Swapping side chains on a nanobody against a plasmid killer protein

The surface this nanobody covers on its target, a bacterial plasmid maintenance system killer protein, is mostly helical, with a strand alongside. It offers a patch of aromatic and hydrophobic side chains among acidic and polar ones. Every structure here is predicted, and every binding outcome is computed from those structures rather than measured.

The target sequence: MDFRFSNKDLEKLYVDGKSKKYRLPNDIIDKFFARIQQIEAAKDIYDLWNDGGLNFEKLKGTESRYSMRLKLKYRLEMLIEWKNNEKSIGEFIIEEISNHYS

The starting nanobody: DVQLVESGGGLVQPGGSLRLSCAASGFIDGVIFMSWFRQAPGKEREFIGAIHAKGGSTYYAVSEKGRFTISRDNSKNTLYLQMNSLRPEDTAVYYCAAIRVTYGGTVSRYRTYWGQGTLVTVSS

Backbone model:
């Protein structure tokens, strides 16, 4: 599925492999790369839902915000702009890496 | 735009080793990642691992557990997959992929390019 970045510093991490703003452990950065690859390779949203290792979820109290697990307490957060009425294919807007217990 | 050609596939016995190559050519300047995938008969395409073109960082799917090593020769724009301790369940078509960024108009665009694949058969 298509993706883009709304966060320029996060895009820099993806394109350059490093970012001064995102001073993360290397294994978290590697998981970030892996999640973007999984989003790109997914044929539809069910490829992500059915992968229990991702813990892909819609965030409560939000209209279109989703997250998936990187490692430990780190999550990747995104929006999805749906391309069909069934909400099964969309463009992922990658927004943030968060470090939260919840 | 980007052409990817895999080589090095073949028949190998269980416990053996094999090294796959992927030669990249064309518009490679915007390539961010080069990756290995595989697809066994009747299964979905499975991510193996990738290397970042600028930083050289590698990352692997959890299932590979250190049997496989990805490397890249920047002077030849060639990606390698070293596979050790091969098992019958490693039998698959192995694909090289590259993610390229282009800066057209007002936004970045990401496109993935695929090779045709190379067959690896692990059997006694």
């Amino acid at each position: 599925m298509d993706f883009r970045f709304s966060n320029k510093d996060l895009e820099k991490l993806y394109v350059d492999g490093k970012s001064k703003k995102y001073r993360l452990p290397n294994d978290i950065i590697d998981k970030f790369f892996a999640r973007i690859q999984q989003i790109e390779a997914a044929k539809d949203i069910y490829d992500l839902w059915n992968d229990g290792g991702l813990n892909f979820e819609k965030l409560k109290g939000t209209e279109s915000r989703y997250s998936m697990r990187l490692k430990l307490k780190y999550r990747l957060e995104m929006l999805i702009e749906w391309k069909n009425n069934e909400k099964s294919i969309g463009e992922f807007i990658i927004e943030e890496i968060s470090n939260h217990y919840s | 735009d980007v052409q990817l050609v895999e080589s090095g596939g073949g028949l190998v016995q269980p416990g053996g080793s094999l090294r796959l190559s992927c030669a990249a050519s064309g518009f490679i300047d915007g390539v961010i990642f080069m990756s290995w995938f595989r697809q066994a008969p009747g299964k979905e395409r499975e991510f193996i691992g990738a290397i970042h073109a600028k930083g050289g960082s590698t990352y692997y799917a959890v299932s590979e557990k250190g049997r496989f090593t990805i490397s890249r020769d920047n002077s030849k724009n060639t990606l390698y997959l070293q596979m050790n301790s091969l098992r019958p369940e490693d039998t698959a078509v192995y694909y090289c992929a590259a993610i390229r960024v282009t800066y057209g108009g007002t936004v970045s665009r990401y496109r993935t390019y695929w090779g045709q694949g190379t067959l690896v058969t692990v059997s006694s």

Numbering runs sequentially along each chain, not by an antibody scheme. The nanobody's three binding loops, CDR1, CDR2 and CDR3, converge on target Y14. Each trial makes one or more swaps in the parent sequence, meaning the best design so far.

Trial 1 makes F33Y/H52K, and predicted affinity falls far below that of the parent sequence. In the parent, CDR1's F33 rests against target Y14 and the target's own F33. CDR2's H52 hydrogen bonds to the target backbone at Y14, V15 and G17. The variant has no reliable modelled placement, so neither swap can be singled out.

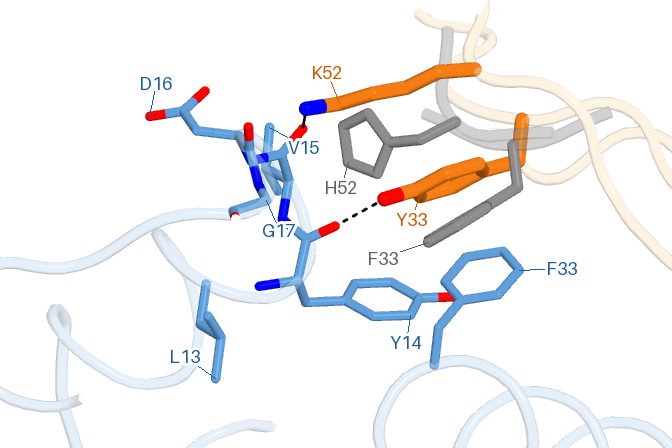
H52K/F33Y near target Y14, V15, G17 and F33, with old side chains gray, new ones orange and target residues blue. Only one of the repeated predictions is pictured each time, with dashes for its possible hydrogen bonds; the description keeps to bonds found in a majority of the models.

Trial 2 tries I32M/H52T/K54N/Y110F, and the parent sequence is by far the better predicted binder. The swaps remove the histidine, the charge that pairs CDR2's K54 with target D16, and the hydroxyl of CDR3's Y110, which hydrogen bonds to target E11. Any might matter, but no dependable complex emerges to inspect.

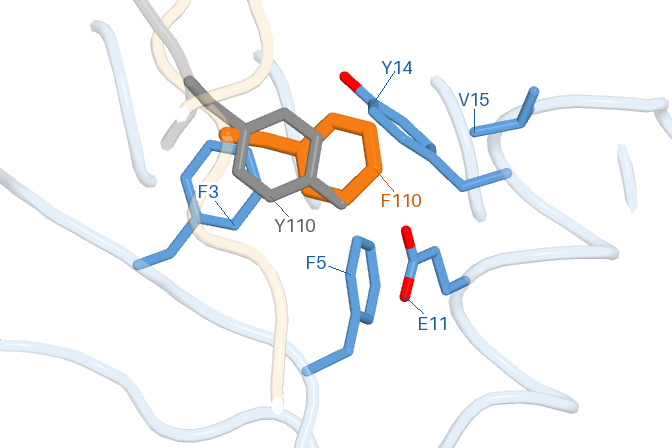
Y110F beside target F3, F5, E11 and Y14.

In trial 3, the CDR3 mutant T112K shows enhanced predicted binding. Threonine hydrogen bonds to target E40, while lysine lies against the same glutamate and forms a salt bridge. Pairing opposite charges probably explains the gain, and T112K is carried forward.

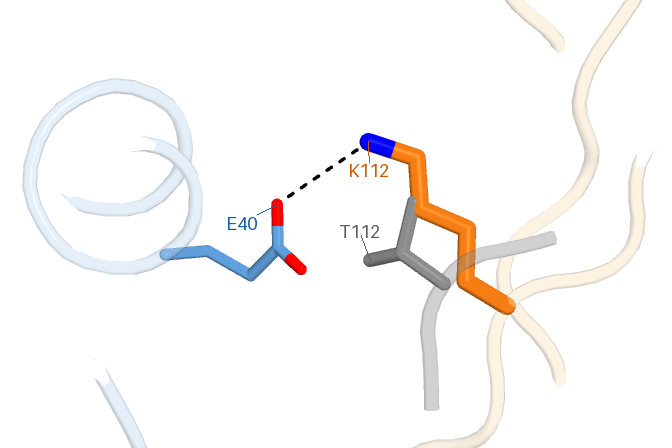
T112K beside target E40.

Trial 4's variant, I32M in CDR1, has much lower predicted affinity than the parent sequence. Methionine still touches target Y14 and V15, and contacts appear elsewhere, but binder H52 loses its hold on target D16 and G17. The longer side chain may disturb how the neighboring loop sits.

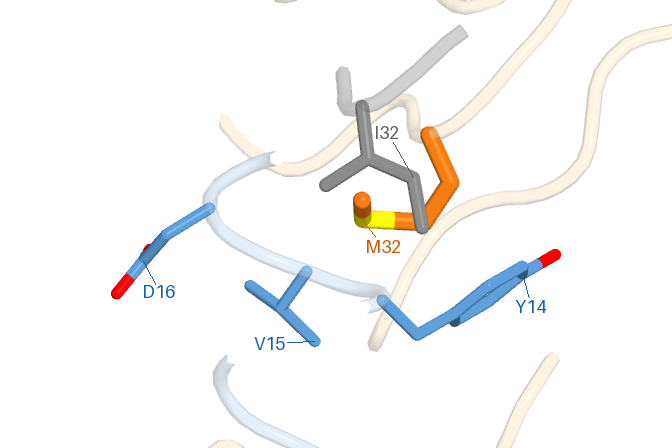
I32M beside target Y14, V15 and D16.

Trial 5 sets F33W/V101A/S108R/Y110F against the parent sequence, and the parent is predicted to bind better. The tryptophan hydrogen bonds to the backbone of target Y14, and CDR3's new arginine forms a salt bridge with target E11. However, binder F110 cannot keep the hydrogen bond to E11, the nanobody shifts, and its H52 leaves target F33. Attractive new contacts need not add up to a better interface.

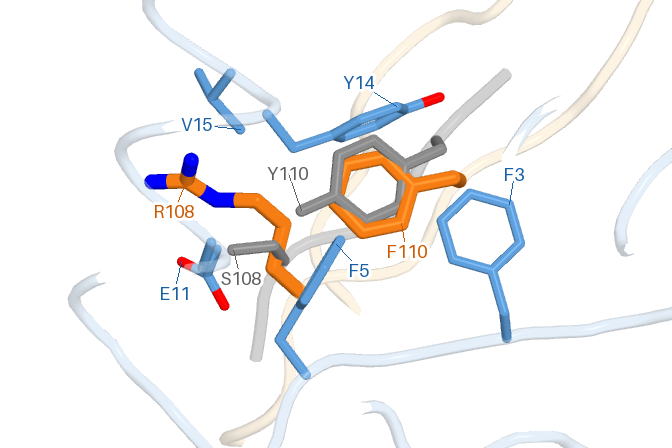
Y110F/S108R near target F3, F5, E11 and Y14.

Trial 6 tests F33Y alone, and modelled binding is sharply diminished. The ring keeps its contact with target Y14 but loses target F33. The added hydroxyl may be awkward to accommodate among these aromatic side chains.

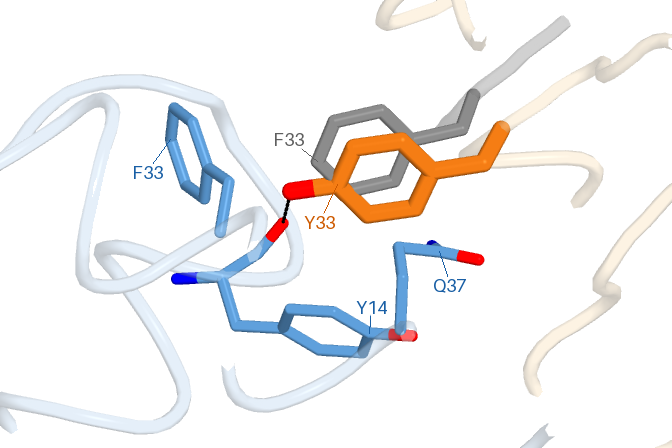
F33Y near target Y14, F33 and Q37.

Trial 7 makes S108T/Y110G in CDR3, giving far lower predicted affinity. Glycine removes the ring that lies against target F3, F5 and Y14, both positions lose their hydrogen bonds to target E11, and the nanobody moves. Uncovering the aromatic patch is a plausible cause, though the swaps are not tested separately.

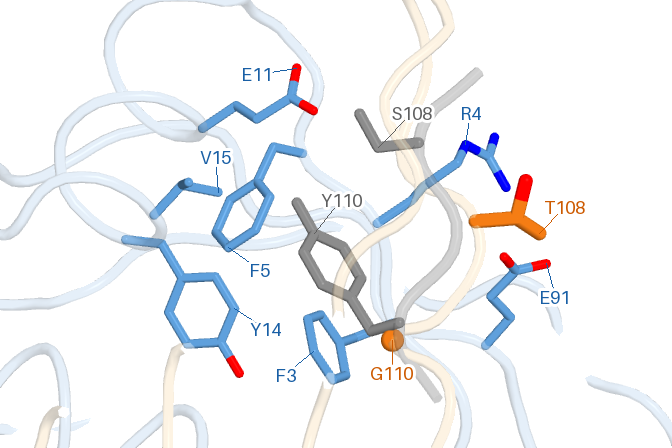
Y110G/S108T near target F3, F5, E11 and Y14.

Trial 8 compares I32V/I99L with the parent sequence, and the variant is the better predicted binder. Valine keeps CDR1's contact with target Y14 and V15. In CDR3, I99 only grazes target Y14, whereas leucine settles against both F3 and Y14, and binder V101 closes on target V15. Snugger hydrophobic packing seems to help, and both swaps are kept.

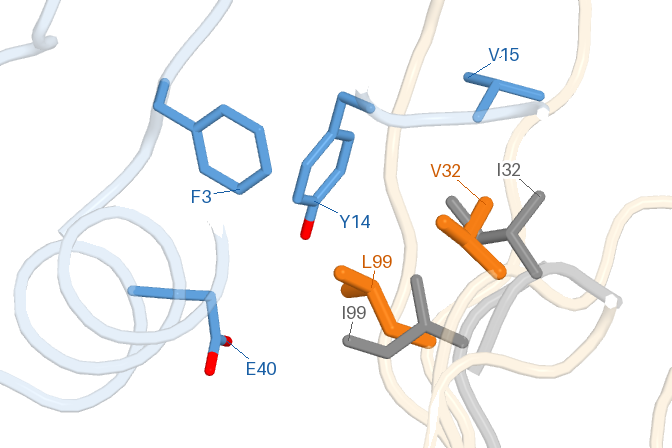
I32V/I99L near target F3, Y14, V15 and E40.

In trial 9, the mutant G30N leaves predicted binding about the same. Neither residue at this CDR1 position makes lasting contact with the target, and the parent sequence stays.

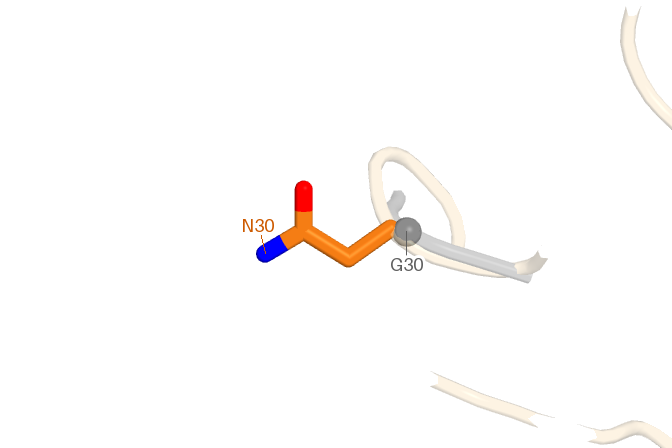
G30N, with no target residue close enough to draw.

Trial 10's variant, H52V, has far lower predicted affinity, with no convincing bound arrangement. In the parent, histidine hydrogen bonds to the backbone of target Y14 and touches D16, G17 and F33. Valine's side chain cannot hydrogen bond, suggesting that this spot needs histidine's combination of polarity and a flat ring.

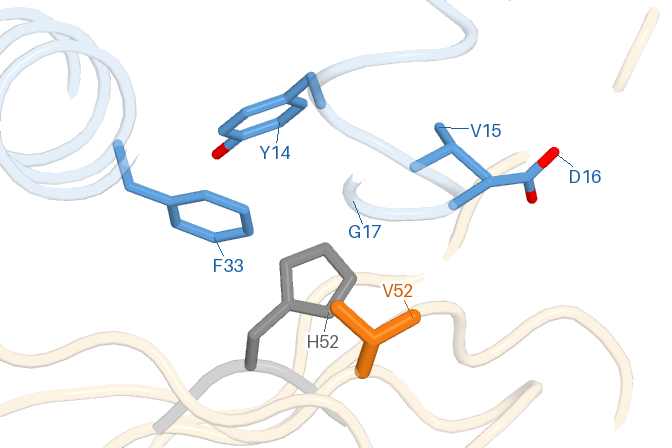
H52V near target Y14, D16, G17 and F33.

Trial 11 introduces T102Y, and neither variant nor parent sequence is the clearly better predicted binder. This CDR3 position has no consistent target contact even with the larger ring, and the swap is not kept.

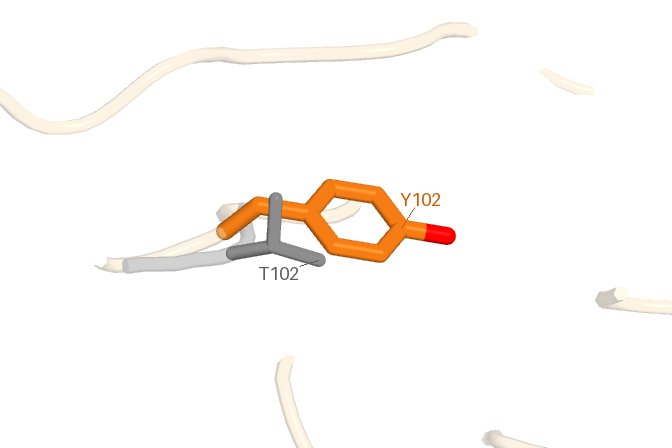
T102Y, with no target residue near enough to show.

In trial 12, the mutant H52A/Y110F has greatly diminished predicted binding. The swaps remove the groups that hydrogen bond to the target's Y14 backbone and E11 side chain. Those losses could explain the result, but the modelled complex is too uncertain to confirm it.

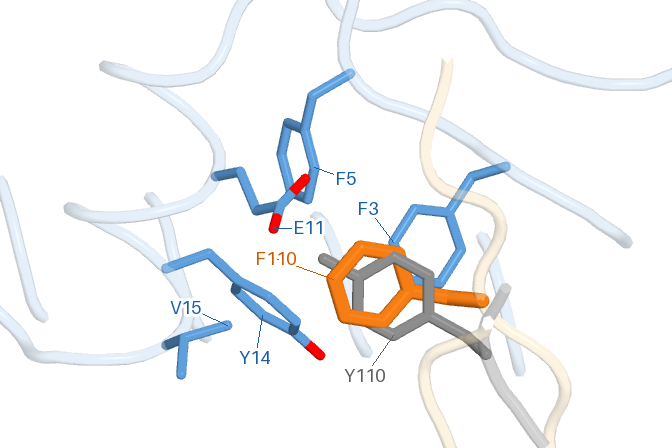
Y110F among target F3, F5, E11 and Y14.

Trial 13 makes Y103I/Y110K in CDR3, and predicted affinity is lower. Binder position 103 only brushes the target either way. The lysine finds a salt bridge with target D2 and a hydrogen bond to the F3 backbone, but gives up F5, Y14 and E11. Binder T106 also loses a backbone hydrogen bond with target K8. The new charge pair apparently cannot repay those losses.

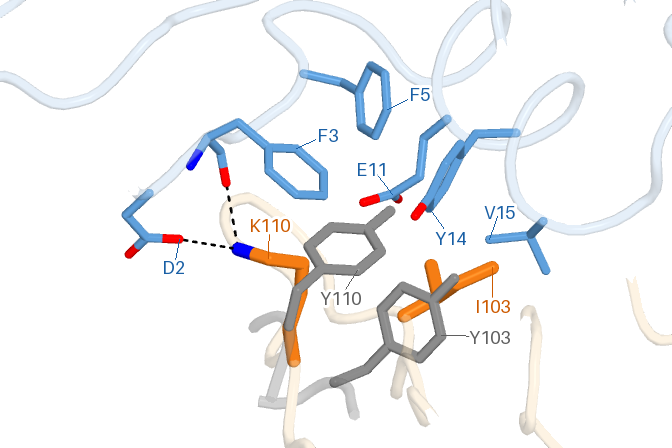
Y110K/Y103I near target D2, F3, F5, E11 and Y14.

Trial 14 reverses an earlier swap with K112T, and the parent sequence is much the better predicted binder. Threonine cannot form the salt bridge with target E40, and the variant has no trustworthy placement. This agrees with trial 3, though the contacts do not explain why the starting design tolerates threonine better.

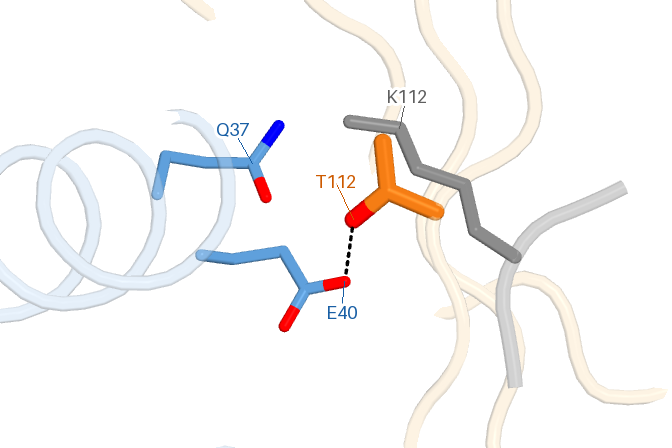
K112T beside target Q37 and E40.

In trial 15, the mutant K54V/L99P/V101I/T106Q shows severely diminished predicted binding. Valine removes the charge facing target D16, while proline replaces the leucine against target F3 and Y14 and may distort CDR3. Without a credible modelled complex, both explanations remain guesses.

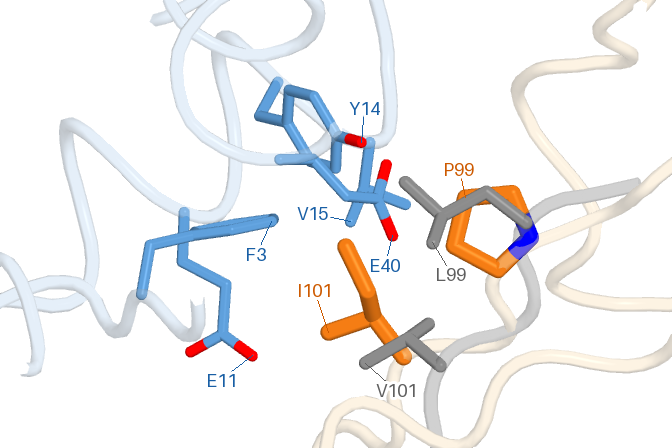
V101I/L99P near target F3, Y14, V15 and E40.

Trial 16's variant, V32M/H52L, has far lower predicted affinity and no well-defined position on the target. Methionine beside target Y14 and V15 already fares poorly in trial 4, and leucine cannot reproduce histidine's hydrogen bond to the target backbone. Both may contribute.

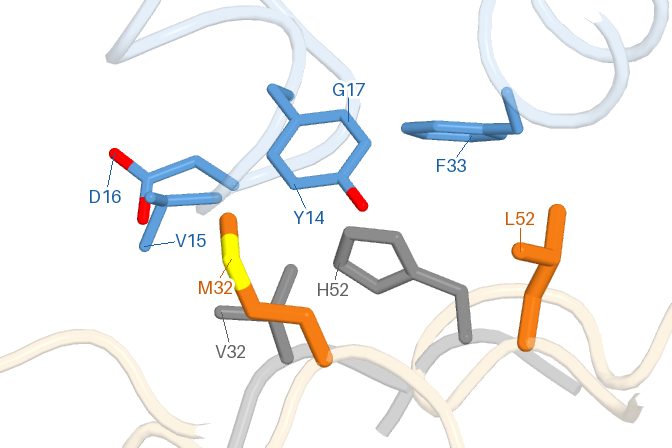
H52L/V32M near target Y14, V15, D16, G17 and F33.

Trial 17 compares G30N/F33S/G55T/V101L with the parent sequence, and the variant is predicted to bind better. The serine gives up target Y14 but still touches target F33 and adds a hydrogen bond to Q37. The leucine stays on target V15, CDR2's T55 only skims target D16 and G17, and N30 makes no steady contact. Elsewhere, binder F47 moves from target Q37 to A41, binder A50 meets Q37, and binder Y59 hydrogen bonds to target Q38, while H52 loses its packing on target D16 and G17. A better fit along the helix may explain the gain, but no single swap can claim it. All four are kept.

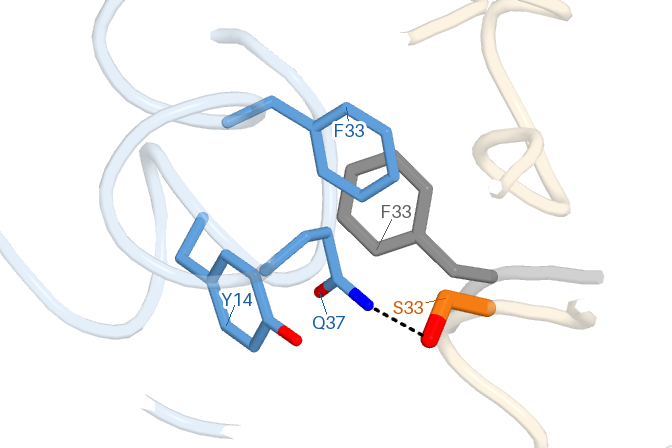
F33S near target Y14, F33 and Q37.

The best design overall carries G30N/I32V/F33S/G55T/I99L/V101L/T112K. It has a confidently modelled interface and is predicted to bind far better than the starting nanobody.

The final sequence: DVQLVESGGGLVQPGGSLRLSCAASGFIDNVVSMSWFRQAPGKEREFIGAIHAKTGSTYYAVSEKGRFTISRDNSKNTLYLQMNSLRPEDTAVYYCAALRLTYGGTVSRYRKYWGQGTLVTVSS

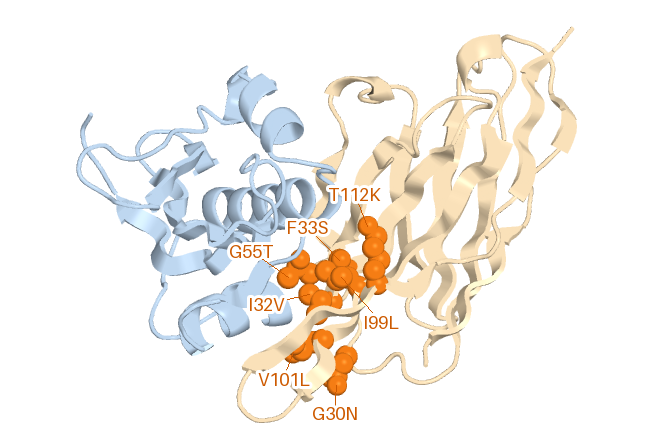
The whole final complex, with the target pale blue, the binder pale orange and side chains that differ from the start as orange spheres.

The predictions favor a binder that covers the target's hydrophobic patch of F3, F5, Y14 and V15. Tyrosine suits binder position 110, offering a ring for that patch and a hydroxyl that joins binder S108 in bonding to target E11. A compact valine at 32 and leucines at 99 and 101 complete the cover, although each arrives alongside other swaps.

Around the patch, the clearest predicted preferences are histidine at binder position 52, for the target backbone at Y14 and V15, and lysine at 112, for target E40. The best design also keeps K54 against target D16, and uses S33, S57 and Y59 to hydrogen bond with target Q37, D30 and Q38, respectively. The predictions argue against methionine at binder position 32, tyrosine at 33, and replacing H52 or K112, and every combination that replaces Y110 fares worse. The lone swaps at 30 and 102, away from the target, make little difference.